The target was a DUF3499 family protein from Acidimicrobiales. Its binding site combined a short helix with neighbouring strands and loops.

Target sequence: MRRSCARPGCGEPAVVTLSYDYRAATVWLEPLAPEAHPMTHDLCERHAARTAPPRGWQLVMGSATPARPEPLLAS

Starting antibody Fv: VH: EVQLVESGAEVKKPGSSVKVSCKASGGTVSVIAFSWVRQAPGQGLEWMGRIYPRSGVTRYAQKFQGRVTITADESTSTAYMELSSLRSEDTAVYYCARVFIYSGSIILDYWGQGTTVTVSS VL: QSALTQPASVSGSLGQSVTISCTGTSSINIGDTPVSWYQQHPGKAPNLMIYDTNRPSGVSNRFSGSKSGNTASLTISGLQAEDEADYYCSSTDSNLNTVFGGGTKLTVL

A model of the two together, with the target as the first chain:
């Protein structure tokens, strides 16, 4: 079964996986992960395209990722 | 550094199909998405569609809907574009390109060398 | 009928500056959407030169991108002979289609 976009109310199939690295102030956008993970967010094409990092953060598209720290919840 | 290598030139008859391949290699080889763009002789660039290999999701330009099929083999980092019911107007160079998503836009940061497809009787 | 309008050709003299415009049409408003620019020499694949206002690694700082209203601009300063090429602007429409302008042929005099 295909995973769906994590945005509330969106039924579109996910195409990428988003994660936050608070230590590096980085939002990662990567190929859809093999399995869902509670600390990442699967996004459809439309929501992936709309991704903007928080002010002062960077957005990185990567296919090679060293160990990622556990994302922190935004307040 | 990513490199995209496309399959060799093709000569086709009207009414047939062509399938062009695009293999990504070098550096990290996982590609979020591939796009296909063609360019007829003396003409501009024309987007045909894209695929996200991990999910299999595709999007096709309306002009090619029903004639184009884009597939991928994630295990070999290869995308394929098949165009059916070929006409002389399909004579073009066919490029694959890697997708880079940036703040509301979908950008093509690495391009294959192009595959010349000639459709003639 | 491209959704992005570019002049068919522009020219400039060696060492001067030239600007190539890219204007959105009824099907695409580039005021809120990044525009990218591609350079293509004859017989070669396009190369990404600018995305929004950023230069990819390896692109000369003679190339810059800007946007005002529904018009994006590529400016090439210190024109050199090798800048003679075709230039395409590109953006993404509301249906997530990739859209190209019709292209601009730059002639260096």
């Amino acid at each position: 079964m295909r995973r769906s976009c994590a945005r509330p109310g969106c039924g579109e199939p996910a195409v990428v996986t988003l994660s936050y690295d608070y230590r590096a102030a980085t939002v990662w956008l990567e190929p859809l992960a093999p399995e869902a993970h509670p600390m990442t967010h699967d996004l459809c094409e439309r929501h992936a395209a709309r991704t903007a990092p928080p002010r002062g953060w960077q957005l990185v598209m990567g296919s090679a990722t060293p160990a990622r720290p556990e994302p922190l919840l935004a307040s | 550094e990513v490199q995209l290598v496309e399959s060799g030139a093709e000569v086709k008859k009207p009414g047939s199909s062509v399938k062009v391949s695009c293999k990504a290699s070098g550096g990290t080889v996982s590609v979020i998405a591939f796009s296909w763009v063609r360019q007829a002789p003396g003409q501009g660039l024309e987007w045909m569609g894209r695929i996200y290999p991990r999910s299999g999701v595709t999007r096709y330009a309306q002009k090619f809907q029903g004639r184009v099929t884009i597939t991928a083999d994630e295990s070999t980092s290869t995308a394929y574009m098949e165009l059916s019911s070929l006409r002389s107007e399909d004579t073009a160079v066919y490029y694959c390109a890697r997708v880079f998503i940036y703040s509301g836009s979908i950008i093509l940061d690495y391009w294959g060398q192009g595959t010349t497809v000639t459709v003639s009787s | 009928q491209s959704a992005l309008t570019q002049p068919a050709s522009v020219s400039g003299s060696l060492g001067q500056s030239v600007t190539i415009s890219c204007t959105g049409t009824s099907s695409i408003n580039i005021g809120d959407t990044p525009v990218s620019w591609y350079q293509q020499h004859p017989g070669k694949a396009p190369n990404l030169m600018i995305y929004d206002t950023n230069r990819p690694s390896g692109v000369s700082n003679r190339f810059s991108g800007s946007k005002s209203g529904n018009t994006a601009s590529l400016t090439i300063s210190g024109l050199q002979a090798e800048d003679e090429a075709d230039y395409y602007c590109s953006s993404t429409d509301s249906n997530l289609n990739t859209v190209f302008g019709g292209g601009t042929k730059l002639t260096v005099l």

Binder residues are marked HC (heavy chain) or LC (light chain) and numbered sequentially along each. All structures and binding effects here are computed predictions that only experiments could confirm.

At the start, target E45 on the helix formed salt bridges with HC R50 and HC R59 and a hydrogen bond with HC Y52. The third heavy-chain loop, CDR-H3, covered a nonpolar patch of target L29, A48, A49 and M61, while CDR-L3 met target R46. Each variant was built on the best design so far, called the parent.

HC V57->K with HC F100->V was predicted to weaken binding. In CDR-H2, lysine kept valine's contact with target V15 but lost P13. The smaller HC V100 still reached target M61, though its neighbour HC I101 no longer did. Both swaps may have thinned the nonpolar packing.

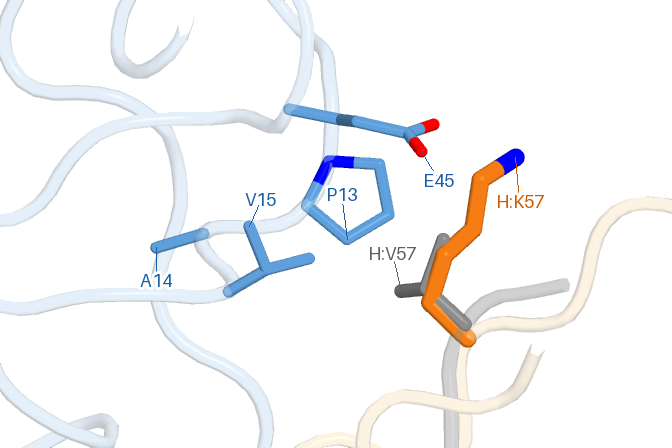
HC V57->K near target P13 and V15, with the old side chain gray, the new one orange and target residues blue. In every panel, a dashed line is a polar contact in that particular model; the discussion ignores those that don't recur across predictions.

Pairing HC S55->D with HC G104->K weakened predicted binding sharply, and the complex could not be modelled reliably. The parent residues had made backbone hydrogen bonds to target R2 and A49, respectively. Glycine so close to the helix may leave little room for lysine, though aspartate could also have contributed.

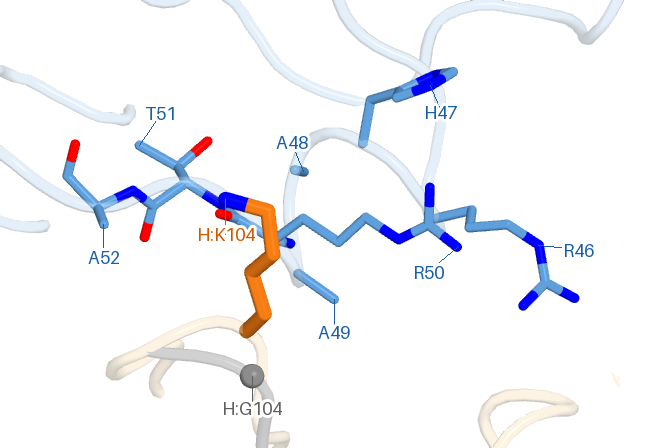
HC G104->K overlaid on the parent pose near target A49.

HC S55->Y, LC S94->E and LC L96->H were predicted to weaken binding greatly. In the parent, the LC S94 backbone bonded to target R46, and LC L96 lay against target E45 and R46. No dependable structure emerged, so a poor fit for polar histidine is only one possibility.

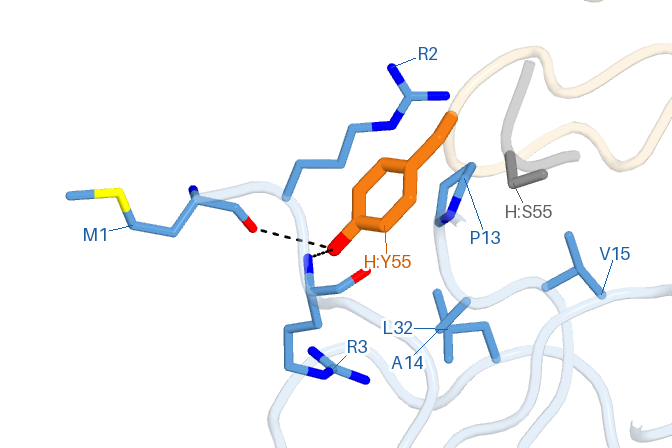
HC S55->Y near target R2, V15 and L32.

With HC T28->S, LC S94->T and LC L96->G, predicted binding weakened, and the binder's placement was uncertain. Glycine removed the side chain that had covered target E45 and R46, while serine trimmed a CDR-H1 residue touching target S63 and A64. Either loss could have mattered.

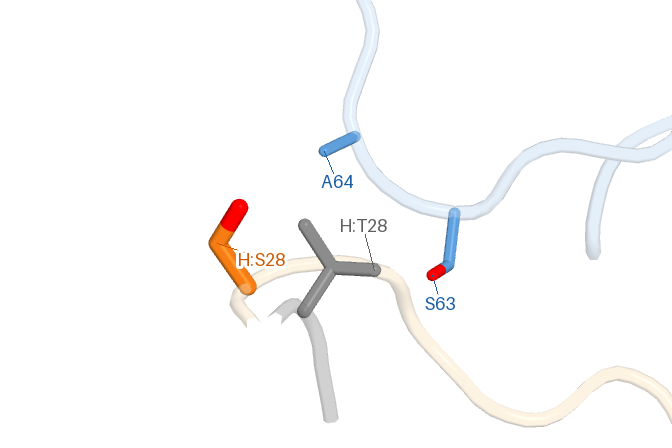
HC T28->S overlaid on the parent pose near target S63 and A64.

A large loss of binding was predicted for HC R50->Y plus HC F100->Y. The new contacts were unresolved, but tyrosine cannot replace arginine's salt bridge to target E45. The other swap added a polar hydroxyl to a ring that had rested on target M61.

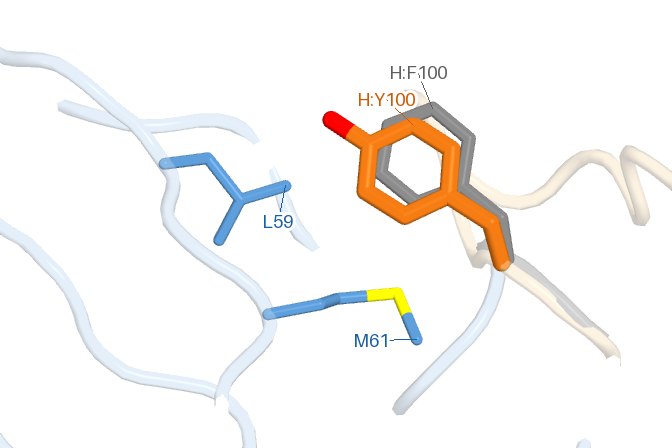
HC F100->Y overlaid on the parent pose near target L59 and M61.

HC Y52->F and HC S103->R were predicted to weaken binding severely, leaving no trustworthy arrangement. Phenylalanine lacked the hydroxyl for bonding to target E45, and arginine put a long, charged side chain where serine had grazed target A49 and T51. This variant could not separate the two effects.

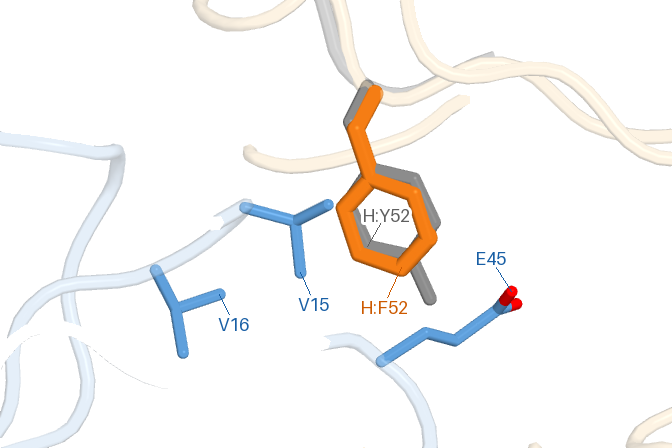
HC Y52->F overlaid on the parent pose near target V15, V16 and E45.

Combining HC T28->F with HC R54->L weakened predicted binding. Phenylalanine lost threonine's hydrogen bond to target S63 and found no lasting partner. Leucine still touched target P31 but gave up arginine's packing and hydrogen bond at L32; its side chain has no donor for a backbone oxygen.

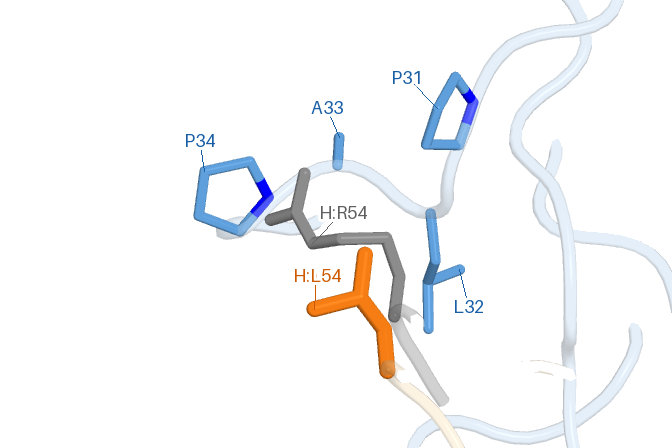
HC R54->L beside target P31 and L32.

HC Y52->I with HC S105->F was predicted to weaken binding greatly. Isoleucine removed both the ring lying against target V15 and E45 and its hydroxyl, while phenylalanine added bulk where serine had skimmed target A49. Without a reliable structure, lost packing and crowding both remained plausible.

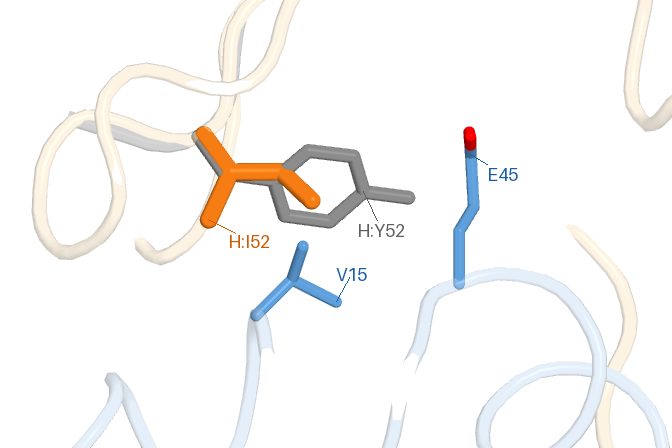
HC Y52->I overlaid on the parent pose near target V15 and E45.

For HC T28->Q, HC S30->Q and HC R50->Y, predicted binding was far weaker, with no settled placement. The glutamines lengthened two small residues near target S63. This was another steep drop involving HC R50->Y, suggesting that the salt bridge to target E45 mattered, although that swap was never tested alone.

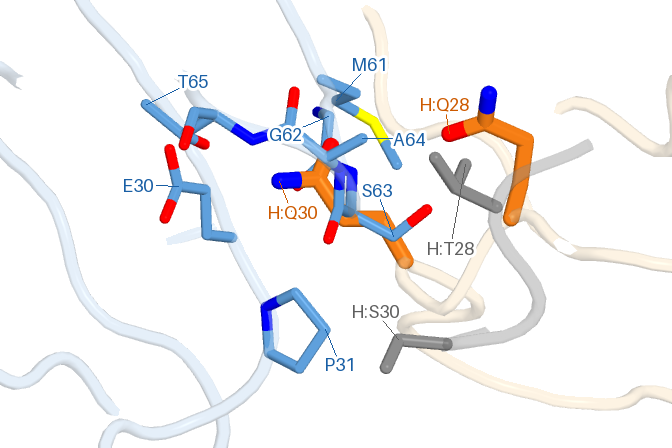
HC T28->Q and HC S30->Q overlaid on the parent pose near target P31, S63 and A64.

HC S30->Q alongside HC Y52->N was predicted to weaken binding sharply, and the interface could not be resolved. Small, polar asparagine probably covered target V15 poorly compared with a ring. Glutamine, replacing a serine that only brushed target P31 and S63, also remained a suspect.

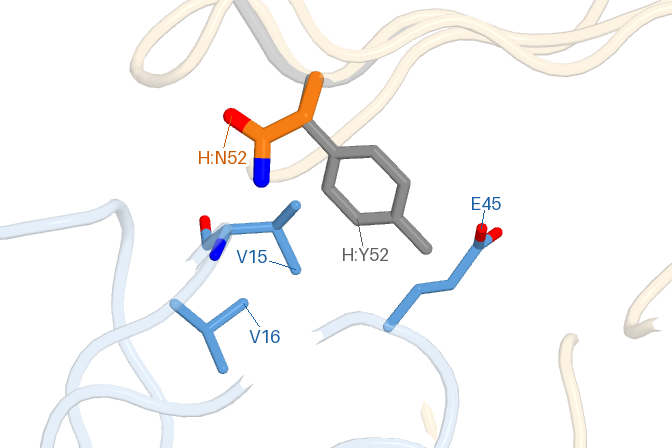
HC Y52->N overlaid on the parent pose near target V15, V16 and E45.

Swapping HC S105->T and LC L96->S weakened predicted binding. Threonine, like serine before it, hardly reached target A49. LC S96 kept contact with target E45 but lost R46, suggesting that leucine's length helped it span the carbon stems of both charged residues.

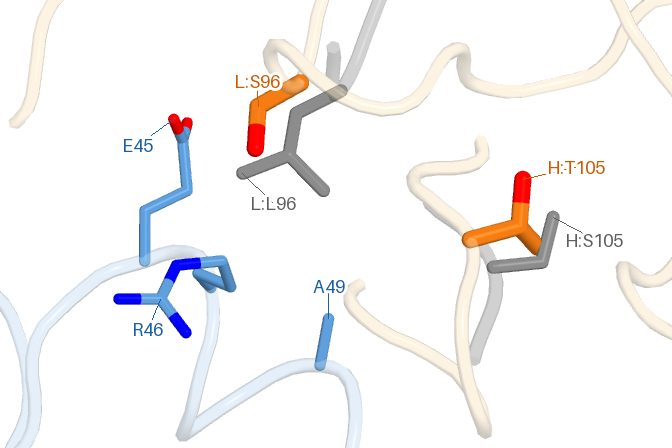
LC L96->S and HC S105->T near target E45, R46 and A49.

HC T28->F, HC R54->E and LC N95->R left predicted binding about the same, so the parent stayed. The hydrogen bonds to target S63 and L32 disappeared, as did a faint light-chain contact with target R46. The contacts did not explain why this fared better than HC T28->F with HC R54->L.

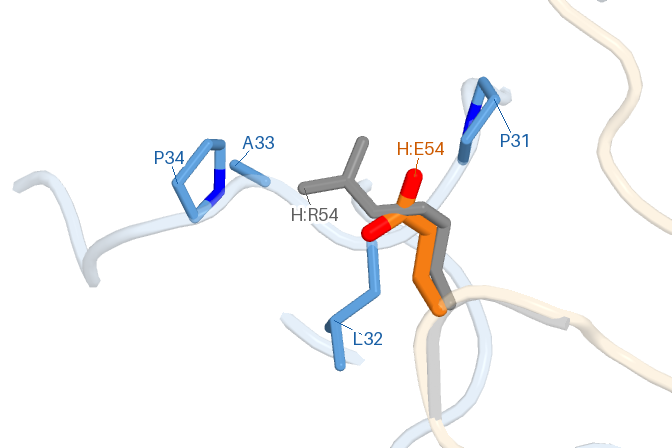
HC R54->E beside target P31 and L32.

HC T28->S, HC Y52->F and HC I106->F were predicted to strengthen binding, and all three entered the new parent. HC F52 lost the hydrogen bond to target E45 but kept its packing and added target V16. In CDR-H3, HC F106 lay against target E45 and A49, where isoleucine had only grazed E45. HC S28 kept just a slight touch on target S63.

Broader aromatic packing probably outweighed the lost hydrogen bonds, though no single swap can take the credit. The result also cast suspicion on HC S103->R in the earlier variant containing HC Y52->F.

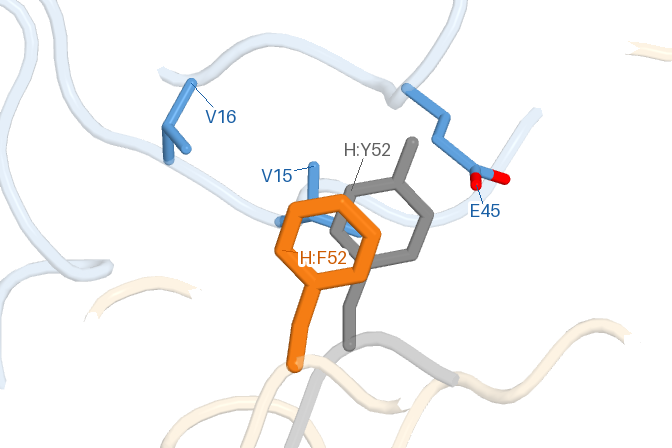
HC Y52->F beside target V15, V16 and E45.

With HC F34->M and HC S103->L, predicted binding strengthened, and both swaps were carried forward. Serine had scarcely met target A49, whereas leucine settled against target A52, a suitably nonpolar partner. The binder also shifted, bringing HC I101 back against target L29. HC position 34 had no steady target contact before or after, so any contribution from it was probably indirect.

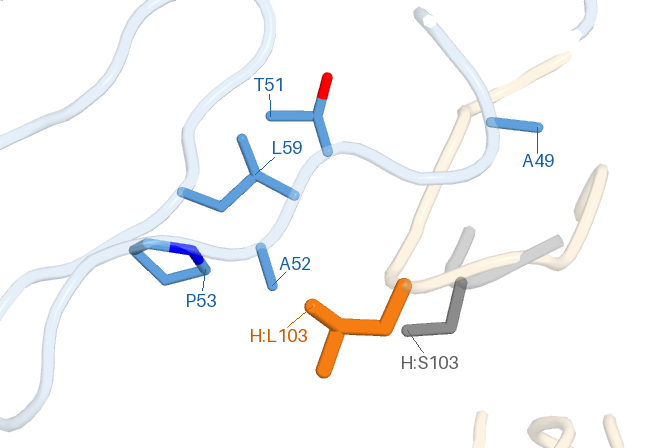
HC S103->L near target A49, A52 and P53.

HC S30->N, LC P34->A and LC S94->D made little difference to predicted binding and were not kept. HC N30 gained a backbone hydrogen bond to target S63, and HC R98 reached target A64, with no evident net benefit. LC D94 kept the bond to target R46, which used the binder's backbone, while LC position 34 still made no lasting contact.

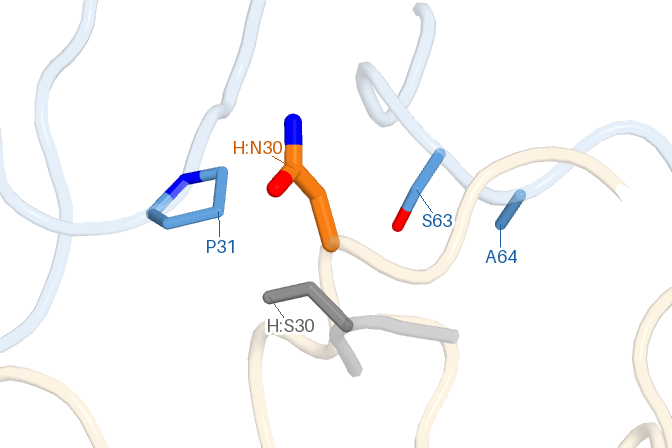
HC S30->N near target P31, S63 and A64.

Much weaker binding was predicted for HC V99->Y, HC L103->W and LC N95->Q, with no reliable model of the complex. Tryptophan may have been too large for leucine's place against target A52. Tyrosine could also have disturbed CDR-H3 where valine had just reached target M61.

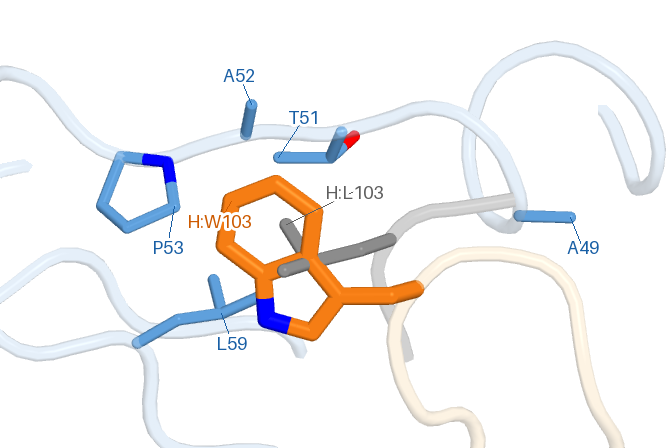
HC L103->W near target A52, P53 and L59.

HC F100->L, HC I101->F and LC L96->F were predicted to weaken binding greatly. The parent's HC F100 had covered target M61, and HC I101 had fitted among target L29, A48 and M61. The new contacts were uncertain, but all three swaps stayed hydrophobic, suggesting that shape mattered too.

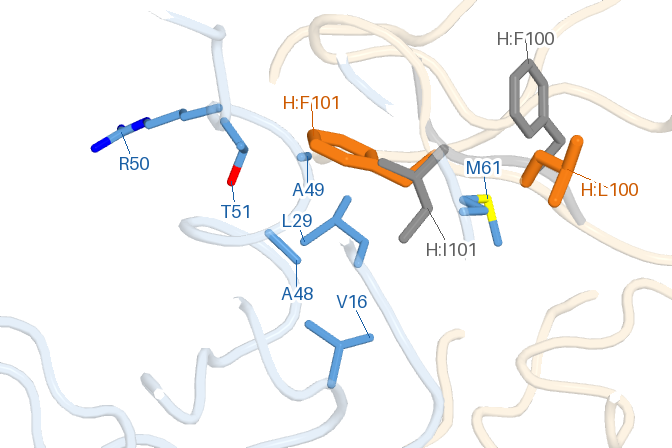
HC I101->F and HC F100->L overlaid on the parent pose near target L29, A48 and M61.

The best design carried HC T28->S, HC F34->M, HC Y52->F, HC S103->L and HC I106->F, with the light chain unchanged. It was predicted to bind far more strongly than the start, with moderate confidence in the modelled interface.

Final sequence: VH: EVQLVESGAEVKKPGSSVKVSCKASGGSVSVIAMSWVRQAPGQGLEWMGRIFPRSGVTRYAQKFQGRVTITADESTSTAYMELSSLRSEDTAVYYCARVFIYLGSFILDYWGQGTTVTVSS VL: QSALTQPASVSGSLGQSVTISCTGTSSINIGDTPVSWYQQHPGKAPNLMIYDTNRPSGVSNRFSGSKSGNTASLTISGLQAEDEADYYCSSTDSNLNTVFGGGTKLTVL

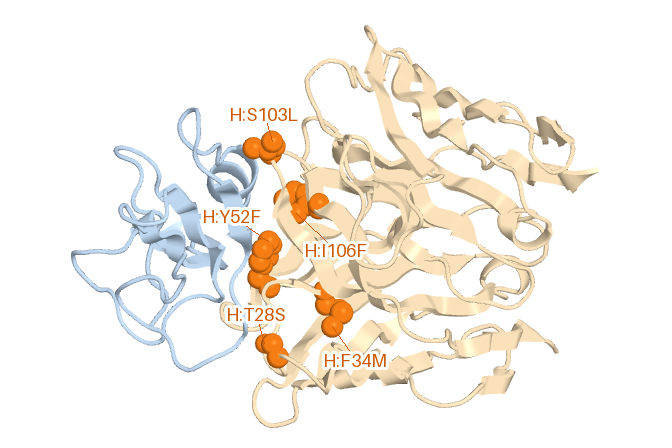
The final complex, with the target pale blue, the binder pale orange and changed side chains as orange spheres.

Overall, the predictions favored surrounding target E45 with both charge and packing: arginines at HC 50 and 59, phenylalanines at HC 52 and 106, and a leucine at LC 96 that also reached target R46. The nonpolar surfaces suited fitted hydrophobic side chains, with HC V57 on target P13 and V15, HC I32, F100 and I101 around target M61, and HC L103 on target A52. Glycine at HC 104 supplied a backbone bond to target A49, while hydrogen bonds out at target S63 appeared dispensable.

The predictions disfavored variants that removed the charge at HC 50 or the ring at HC 52, shortened LC L96, or put very bulky or long charged residues at HC 101 and 103 to 105. Because the swaps always came in groups, these preferences for individual positions remain inferences.